# Nanobody substitutions against an Imm-5-like domain-containing protein

The target is a bacterial Imm-5-like domain-containing protein.

Target sequence: MRLVIGRWHHGHPGVTGEEGSGTGVGNSWGSAVILPSVADPHLVTVRRGGTLSDADHHLLALWAAHCAEHVLGLFEAVRPEDRRPREAIEGGRAWARGELGMMTTRALGGHAMGAARDLTGAPRFAAYAAAQASCVAHVAAHDLGAAAYAIKAVRASVAPADAEAAGRAECRWQREQLPDEVRALVLVDQRQRNALCWNVFD

Starting nanobody, numbered sequentially along the chain: EVQLVESGGGLVQPGRSLTLSCAASGFTFNGNIMGWYRQAPGKQRELVAAISYDFILYADSVKGRFTISRDNAKNSIYLQMNSLRPEDTALYYCAAKSSYGSRVYWGQGTQVTVSS

Computed backbone of the complex, before any changes:
């Protein structure tokens, strides 16, 4: 398999304080872009007034971690000794197992974004997918942030002529990894939030 | 236990070619990332090219001139460096990252010097 990468754009700070990519565009990486203005009750836990069970919340976190891990190599090839994106993914898994608190897990997401401060393109999107995956512990709706950024990483890792096909293949792979318990929930959500997620879900 | 042995460096004139080799032992290539990195005097180590089962990645500065490849039977990777320029002068390292851990294994490096 051959993945041909577009240029890295050095100098876009992406993580600390949201002070990155310029005048209001592209610096709303996680919250404003992929989260709807009105929370979907199916992605809000029962104890917070929605219908999402704690078990399904954990499954979404594990699925999001799996999506981010699938593309983590695109970051680690560029920064082989920076563990922050990997630690965010593992933190999300540890949270789902009851081994790590939600606030600590969310903080690992911030560190993963910090790892991409000087990066652009595929390695930045891979780090952002890892950050989104750890943030599922806080807000379940970040699951599609992890999935969408992973697809963006794959698309950015190949020549433009191949990007659409590579993105669709990644989306199919992600859907194949869904636990049965949350499959219908995620598929409906992908259709509803596709525009917020750069239309990467077909 | 993991060892990476680079070879193929040397002194060459601009425009010429070199092939670097890296043989890995104590390491299963299955699913792992291997790559070439370089460090020029006074600069930070940077990616040159990386290869896994899922992707090949090149630095923009070498795209079109360098080709990474692997031979799974010999547990080795190669870097074909064509059209060498003085700015390619650096110590070139092979590295491998295990898919089960976050440990990175580095070779000792092989010097490439491009000069008249």
């Amino acid at each position: 398999m051959r993945l041909v990468i577009g240029r890295w754009h050095h100098g876009h700070p992406g993580v600390t304080g949201e002070e990155g990519s310029g005048t209001g565009v592209g610096n709303s990486w996680g919250s404003a872009v992929i989260l709807p203005s009105v929370a979907d009750p199916h992605l809000v836990t029962v104890r917070r007034g929605g219908t999402l069970s704690d078990a399904d919340h954990h499954l979404l976190a594990l699925w999001a971690a799996h999506c981010a891990e699938h593309v983590l190599g695109l970051f680690e090839a560029v920064r082989p000794e920076d563990r922050r994106p990997r630690e965010a993914i593992e933190g999300g898994r540890a949270w789902a197992r009851g081994e790590l608190g939600m606030m600590t897990t969310r903080a690992l997401g911030g560190h993963a974004m910090g790892a991409a401060r000087d990066l652009t393109g595929a390695p930045r999107f891979a780090a952002y997918a890892a950050a989104q995956a750890s943030c599922v512990a806080h807000v379940a709706a970040h699951d599609l942030g992890a999935a969408a950024y992973a697809i963006k990483a794959v698309r950015a890792s190949v020549a433009p002529a191949d990007a659409e096909a590579a993105g669709r293949a990644e989306c199919r792979w992600q859907r194949e990894q869904l636990p049965d318990e949350v499959r219908a929930l995620v598929l409906v959500d992908q259709r509803q939030r596709n525009a917020l997620c750069w239309n990467v879900f077909d | 236990e993991v060892q990476l042995v680079e070879s193929g460096g040397g002194l060459v004139q601009p425009g010429r070619s070199l092939t670097l080799s890296c043989a890995a032992s104590g390491f299963t290539f299955n699913g792992n990332i291997m790559g070439w990195y370089r460090q020029a005097p006074g600069k930070q180590r940077e990616l040159v090219a990386a290869i896994s089962y899922d992707f090949i990645l090149y630095a923009d500065s070498v795209k079109g001139r360098f080709t990474i490849s692997r031979d799974n039977a010999k547990n080795s990777i190669y870097l074909q460096m064509n059209s060498l320029r003085p700015e390619d002068t650096a110590l070139y390292y092979c590295a491998a990252k295990s898919s089960y851990g976050s440990r990175v294994y580095w070779g000792q490096g092989t010097q490439v010097t491009v000069s008249s």

Nothing here was measured in an experiment: all structures and all effects on binding are a model's predictions.

## 1. M34A

Met34, in the binder's CDR1, has no lasting contact with the target. With alanine in its place, computed binding falls far below that of the starting design, which remains the running best. The mutant cannot be placed reliably on the target. Contacts do not explain this, but the side chain here usually points into the nanobody core, so shortening it may unsettle the binding loops.

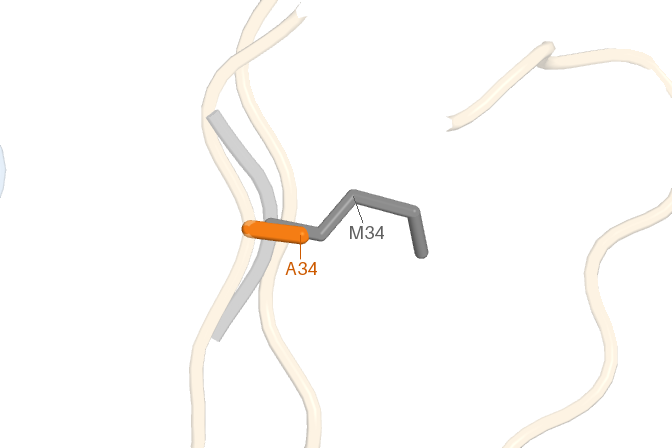
M34A, with no target residue near enough to draw; close-ups show the old side chain in gray, the new one in orange and target residues in blue. Only one of the repeated predictions is pictured each time, with dashes for its possible hydrogen bonds; the discussion ignores those that don't recur across predictions.

## 2. D54L

Asp54 in CDR2 only grazes the target's Met1 and Leu3. Leucine leaves predicted binding about the same and is not kept. The binder shifts, and Leu54 rests against target His70, but a nonpolar contact there seems to add little.

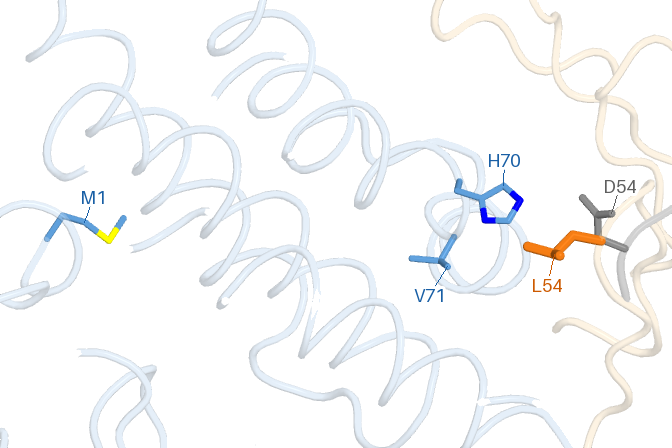
D54L with target Met1, His70 and Val71.

## 3. G101E

Gly101 in CDR3 makes slight contact with target Arg86. The glutamate mutant is expected to be a weaker binder, so glycine stays. The pose moves, and Glu101 finds no steady partner, despite the arginine's opposite charge. The loop may need glycine's flexibility or small size.

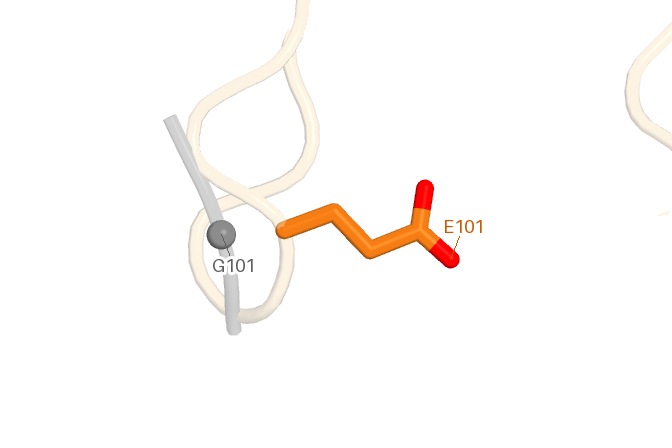
G101E, with no target residue close enough to show.

## 4. D54R

Arginine replaces binder Asp54, which brushes target Met1 and Leu3. This substitution is predicted to strengthen binding and gives a new running best. In a shifted pose, Arg54 lies against target His70, hydrogen-bonds to its backbone and side chain, and forms a salt bridge with target Glu170. Leucine also reaches His70 without benefit, so arginine's polar interactions probably make the difference.

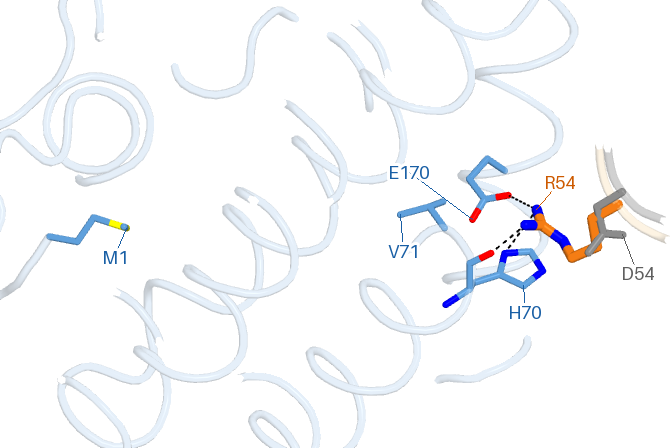
D54R with target Met1, His70, Val71 and Glu170.

## 5. F55W

Phe55 in CDR2 sits on Gly73 and Leu74 of a target helix. Computed binding goes down with tryptophan, and the running best stands. Trp55 covers the same residues plus Ala77, while binder Lys97 trades a hydrogen bond to the target's Pro80 backbone for a salt bridge with Glu76. The added contacts do not account for the loss; perhaps the larger ring sits less comfortably on the helix.

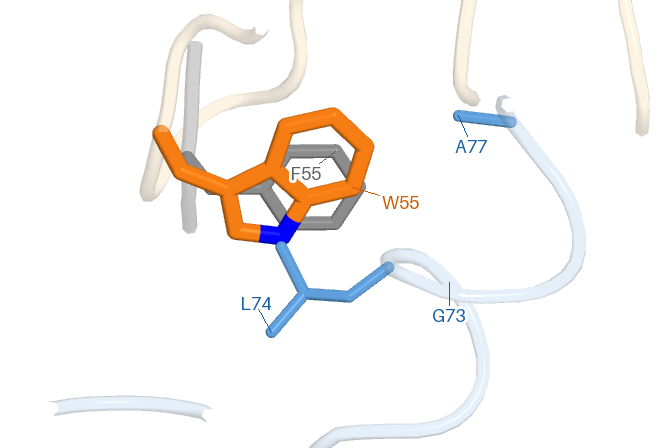
F55W with target Gly73, Leu74 and Ala77.

## 6. Y53D and S102Q

Tyr53 in CDR2, which has no steady target contact, becomes aspartate. Ser102 in CDR3, which touches and hydrogen-bonds to target Arg83, becomes glutamine. The double mutant is expected to be a stronger binder, and both substitutions enter the running best.

Asp53 likewise has no partner, and Gln102 engages Arg83 as serine did. Elsewhere, binder Lys97 is no longer near the like charge of target Arg86, and binder Arg54 loses its salt bridge to Glu170. Reduced repulsion might help, but the gain cannot be assigned to either substitution alone.

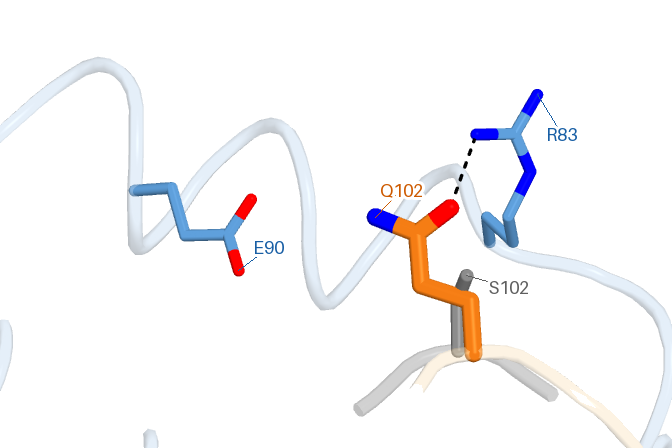
S102Q with target Arg83 and Glu90.

## 7. F55H

Binder Phe55 now lies across target Gly73, Leu74 and Ala77. Histidine is predicted to weaken binding greatly and is dropped. His55 keeps only the Leu74 contact, and neighboring Arg54 loses its hydrogen bond to the target's His70 backbone. A smaller, more polar ring probably covers this nonpolar patch poorly. Together with the tryptophan result, this suggests that both size and hydrophobicity matter.

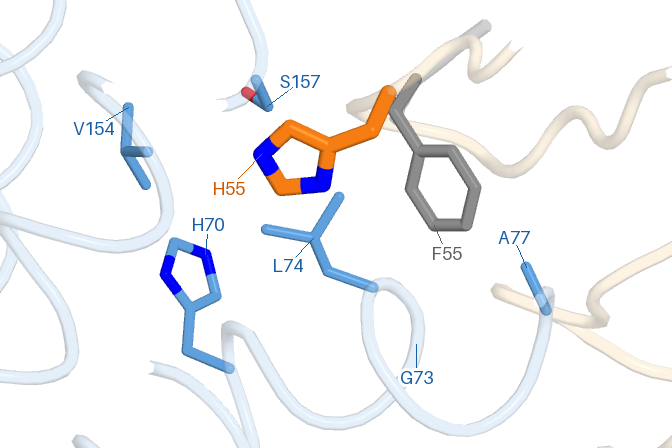
F55H with target His70, Gly73, Leu74, Ala77, Val154 and Ser157.

## 8. V104Y

Val104 in CDR3 rests on Pro80 and Glu81 in a target loop. With tyrosine, computed binding goes down sharply, so valine is retained. Tyr104 still touches Pro80 and hydrogen-bonds to the backbone of target Glu76. Binder Lys97 gains a salt bridge with Glu76, but nears target Arg86 and loses its bond to the Pro80 backbone.

Binder Trp106 also loses its hydrogen bond to Glu81, and Phe55 lifts off target Ala77. The bulky ring appears to disturb more of the interface than its own hydrogen bond repays.

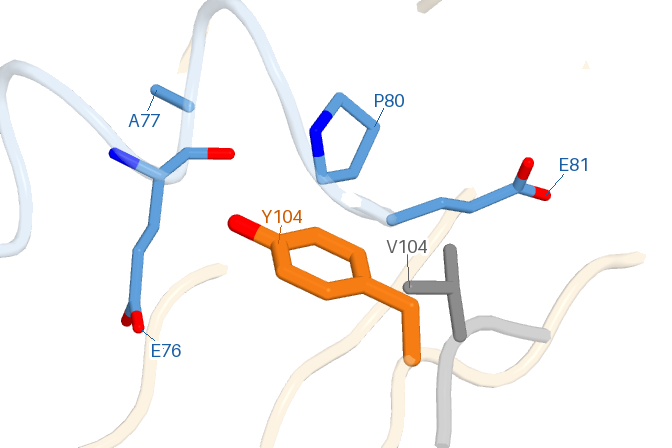
V104Y with target Glu76, Ala77, Pro80 and Glu81.

## 9. S99E

Ser99 in CDR3 just reaches target Arg86. Glutamate makes little difference to computed binding and is not carried forward. Glu99 hydrogen-bonds to Arg86 through its own backbone. No salt bridge forms, which may be why the added charge brings no benefit.

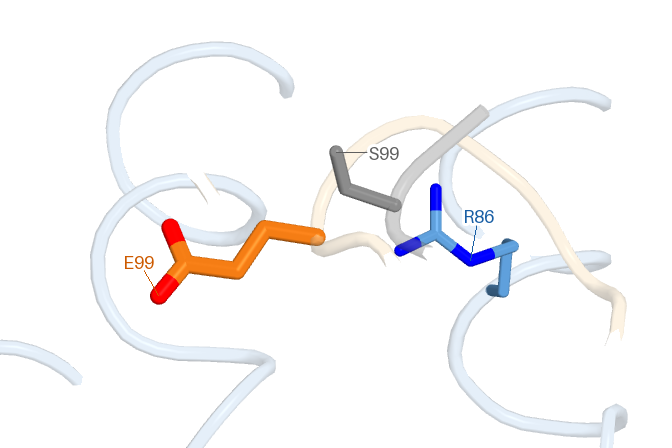
S99E with target Arg86.

## 10. R54L and I56F

In CDR2, leucine replaces Arg54, which lies against and hydrogen-bonds to target His70, and phenylalanine replaces Ile56, which skims target Ser157. The pair is expected to make a much weaker binder, and neither is kept. The pose shifts, leaving Leu54 in faint contact with His70 and Phe56 without a steady partner. The lost hydrogen bonds are a plausible cause, although this mutant alone cannot separate the two substitutions.

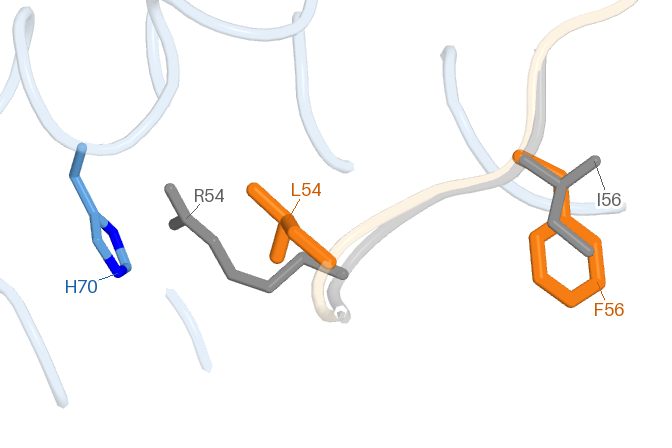
R54L and I56F with target His70, the old binder overlaid on the new pose.

## 11. I56F

Binder Ile56, in marginal contact with target Ser157, becomes phenylalanine while Arg54 stays. Predicted binding is essentially unchanged, and the running best keeps isoleucine. In a shifted pose, Phe56 leans on target Arg7, and their backbones hydrogen-bond. Binder Arg54 and Phe55 meet target Trp8, and Arg54 makes a backbone-to-backbone hydrogen bond with target His9. These contacts near the target's N terminus seem to offer an alternative arrangement with no net advantage.

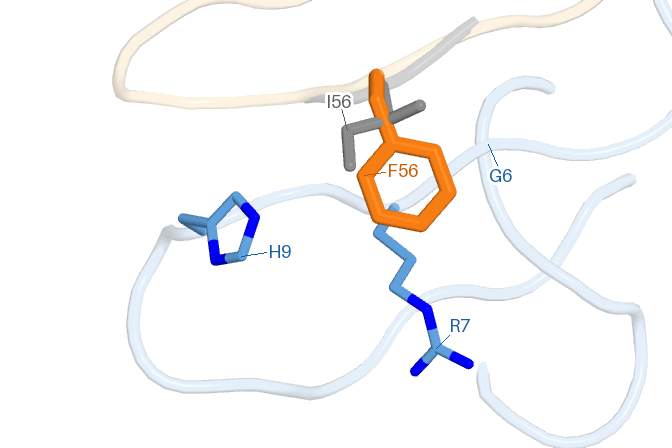
I56F with target Gly6, Arg7 and His9, the old binder overlaid on the new pose.

## 12. I33Q

Ile33 in CDR1 touches target Gly73 and Ala77. Computed binding holds roughly level with glutamine, which is not adopted. Gln33 preserves that packing and adds a hydrogen bond to the Gly73 backbone. Binder Lys97 pairs with target Glu76 but approaches Arg86, and binder Phe55 loses Ala77. The gains and losses may simply cancel.

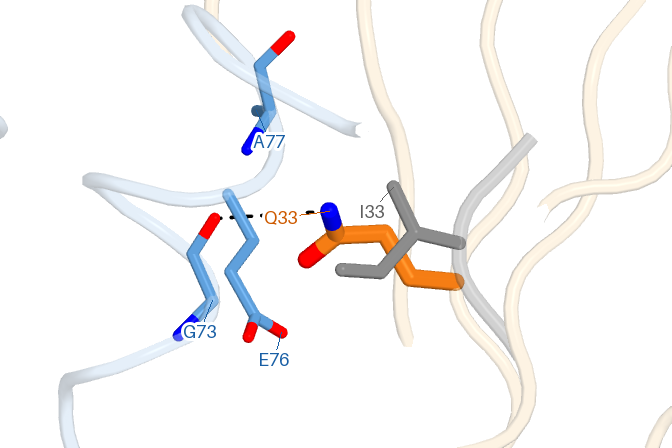
I33Q with target Gly73, Glu76 and Ala77.

## 13. R54L

Binder Arg54, hydrogen-bonded to target His70, becomes leucine while Ile56 stays. The substitution is predicted to weaken binding, so arginine remains. Leu54 hardly reaches His70, and its side chain cannot hydrogen-bond, which likely explains the loss. The drop is smaller than in mutant 10, suggesting that I56F carries a cost once arginine is gone.

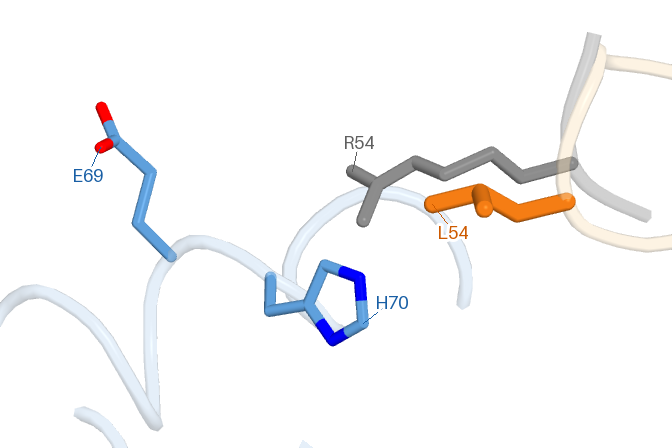
R54L with target Glu69 and His70.

## 14. R54H

Histidine replaces binder Arg54, which engages the backbone and ring of target His70. Computed binding goes down, leaving the running best as it is. His54 makes no lasting target contact. Being able to hydrogen-bond is apparently not enough without arginine's reach, and its positive charge may matter too.

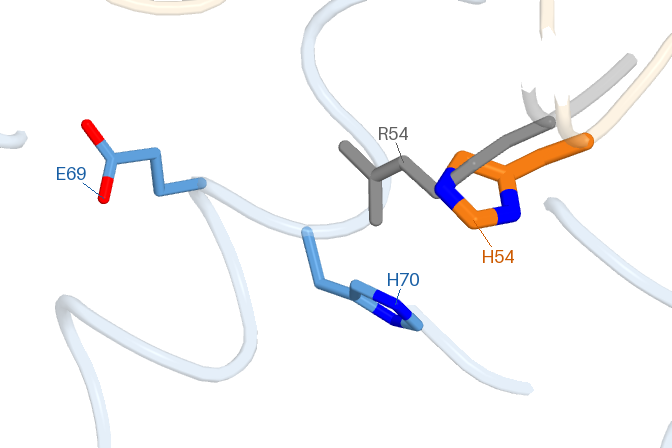
R54H with target Glu69 and His70.

## 15. V104K

Binder Val104, seated against target Pro80 and Glu81, becomes lysine. This mutant is expected to be a far weaker binder and is set aside. The model finds no dependable pose, so there are no new contacts to interpret. Since tyrosine also fares badly, the site probably needs a compact nonpolar side chain, even with an acidic target residue nearby.

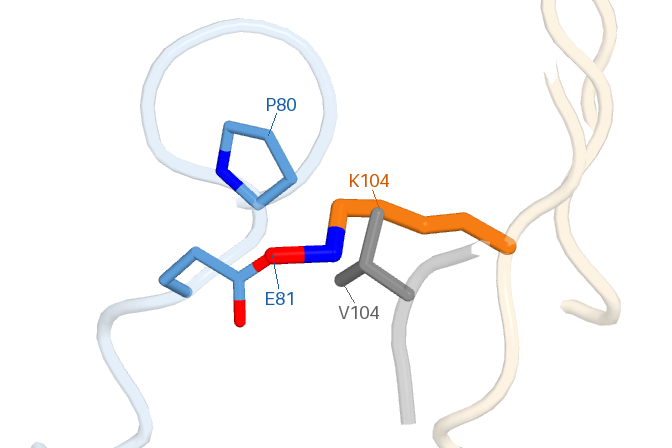
V104K with target Pro80 and Glu81.

## 16. Q102Y

Gln102 in CDR3 touches and hydrogen-bonds to target Arg83. With tyrosine, computed binding goes up, and the mutant becomes the running best. The pose shifts, and Tyr102 lies along Arg83, Arg86, Glu87 and Glu90 of a target helix, hydrogen-bonding to Glu90.

The backbone of binder Gly101 now bonds to Arg86. Binder Lys97 exchanges its bond to the target's Pro80 backbone for a salt bridge with Glu76, and again sits near Arg86. Tyrosine likely suits this charged surface because its ring can cover the nonpolar stems of long side chains while its hydroxyl reaches a carboxylate.

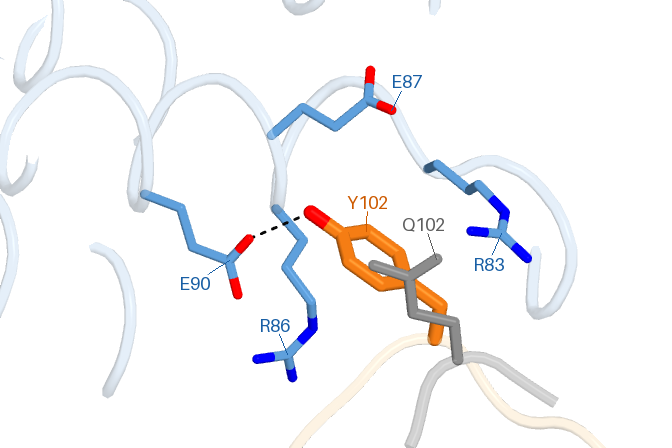
Q102Y with target Arg83, Arg86, Glu87 and Glu90.

## The overall best design

Mutant 16 is the best of the series. It differs from the start by Y53D, D54R and S102Y, is predicted to bind far more strongly, and has a confidently modelled interface.

Final sequence: EVQLVESGGGLVQPGRSLTLSCAASGFTFNGNIMGWYRQAPGKQRELVAAISDRFILYADSVKGRFTISRDNAKNSIYLQMNSLRPEDTALYYCAAKSSYGYRVYWGQGTQVTVSS

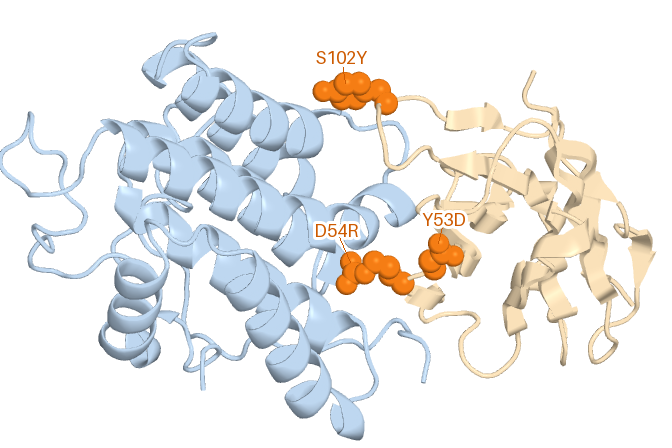
The final complex, with the target in pale blue, the binder in pale orange and the side chains that differ from the start as orange spheres.

## What this target wants from a binder

The predictions favor a closely fitted, mostly nonpolar center. Binder Ile33, Leu47, Phe55 and Leu57 cover the target helix from Gly73 to Val78, while Tyr37, Val104 and Trp106 gather around target Pro80. Tyr37 also hydrogen-bonds to the target's Ala77 backbone, and Trp106 to its Glu81. Of the residues tried, phenylalanine suits position 55 and valine suits 104, while position 33 tolerates glutamine.

On either side, the predictions favor side chains that both pack and hydrogen-bond: arginine at 54 for target His70, and tyrosine at 102 for the helix from Arg83 to Glu90. Binder Asp53 is never tested alone, so its contribution is unknown.

They disfavor a larger or more polar ring at 55, a bulky or charged residue at 104, a shorter side chain at 54, alanine at 34 and glutamate at 101. An extra contact is a poor guide by itself: the salt bridge from binder Lys97 to target Glu76 appears in mutants whose computed binding rises, falls or stays level.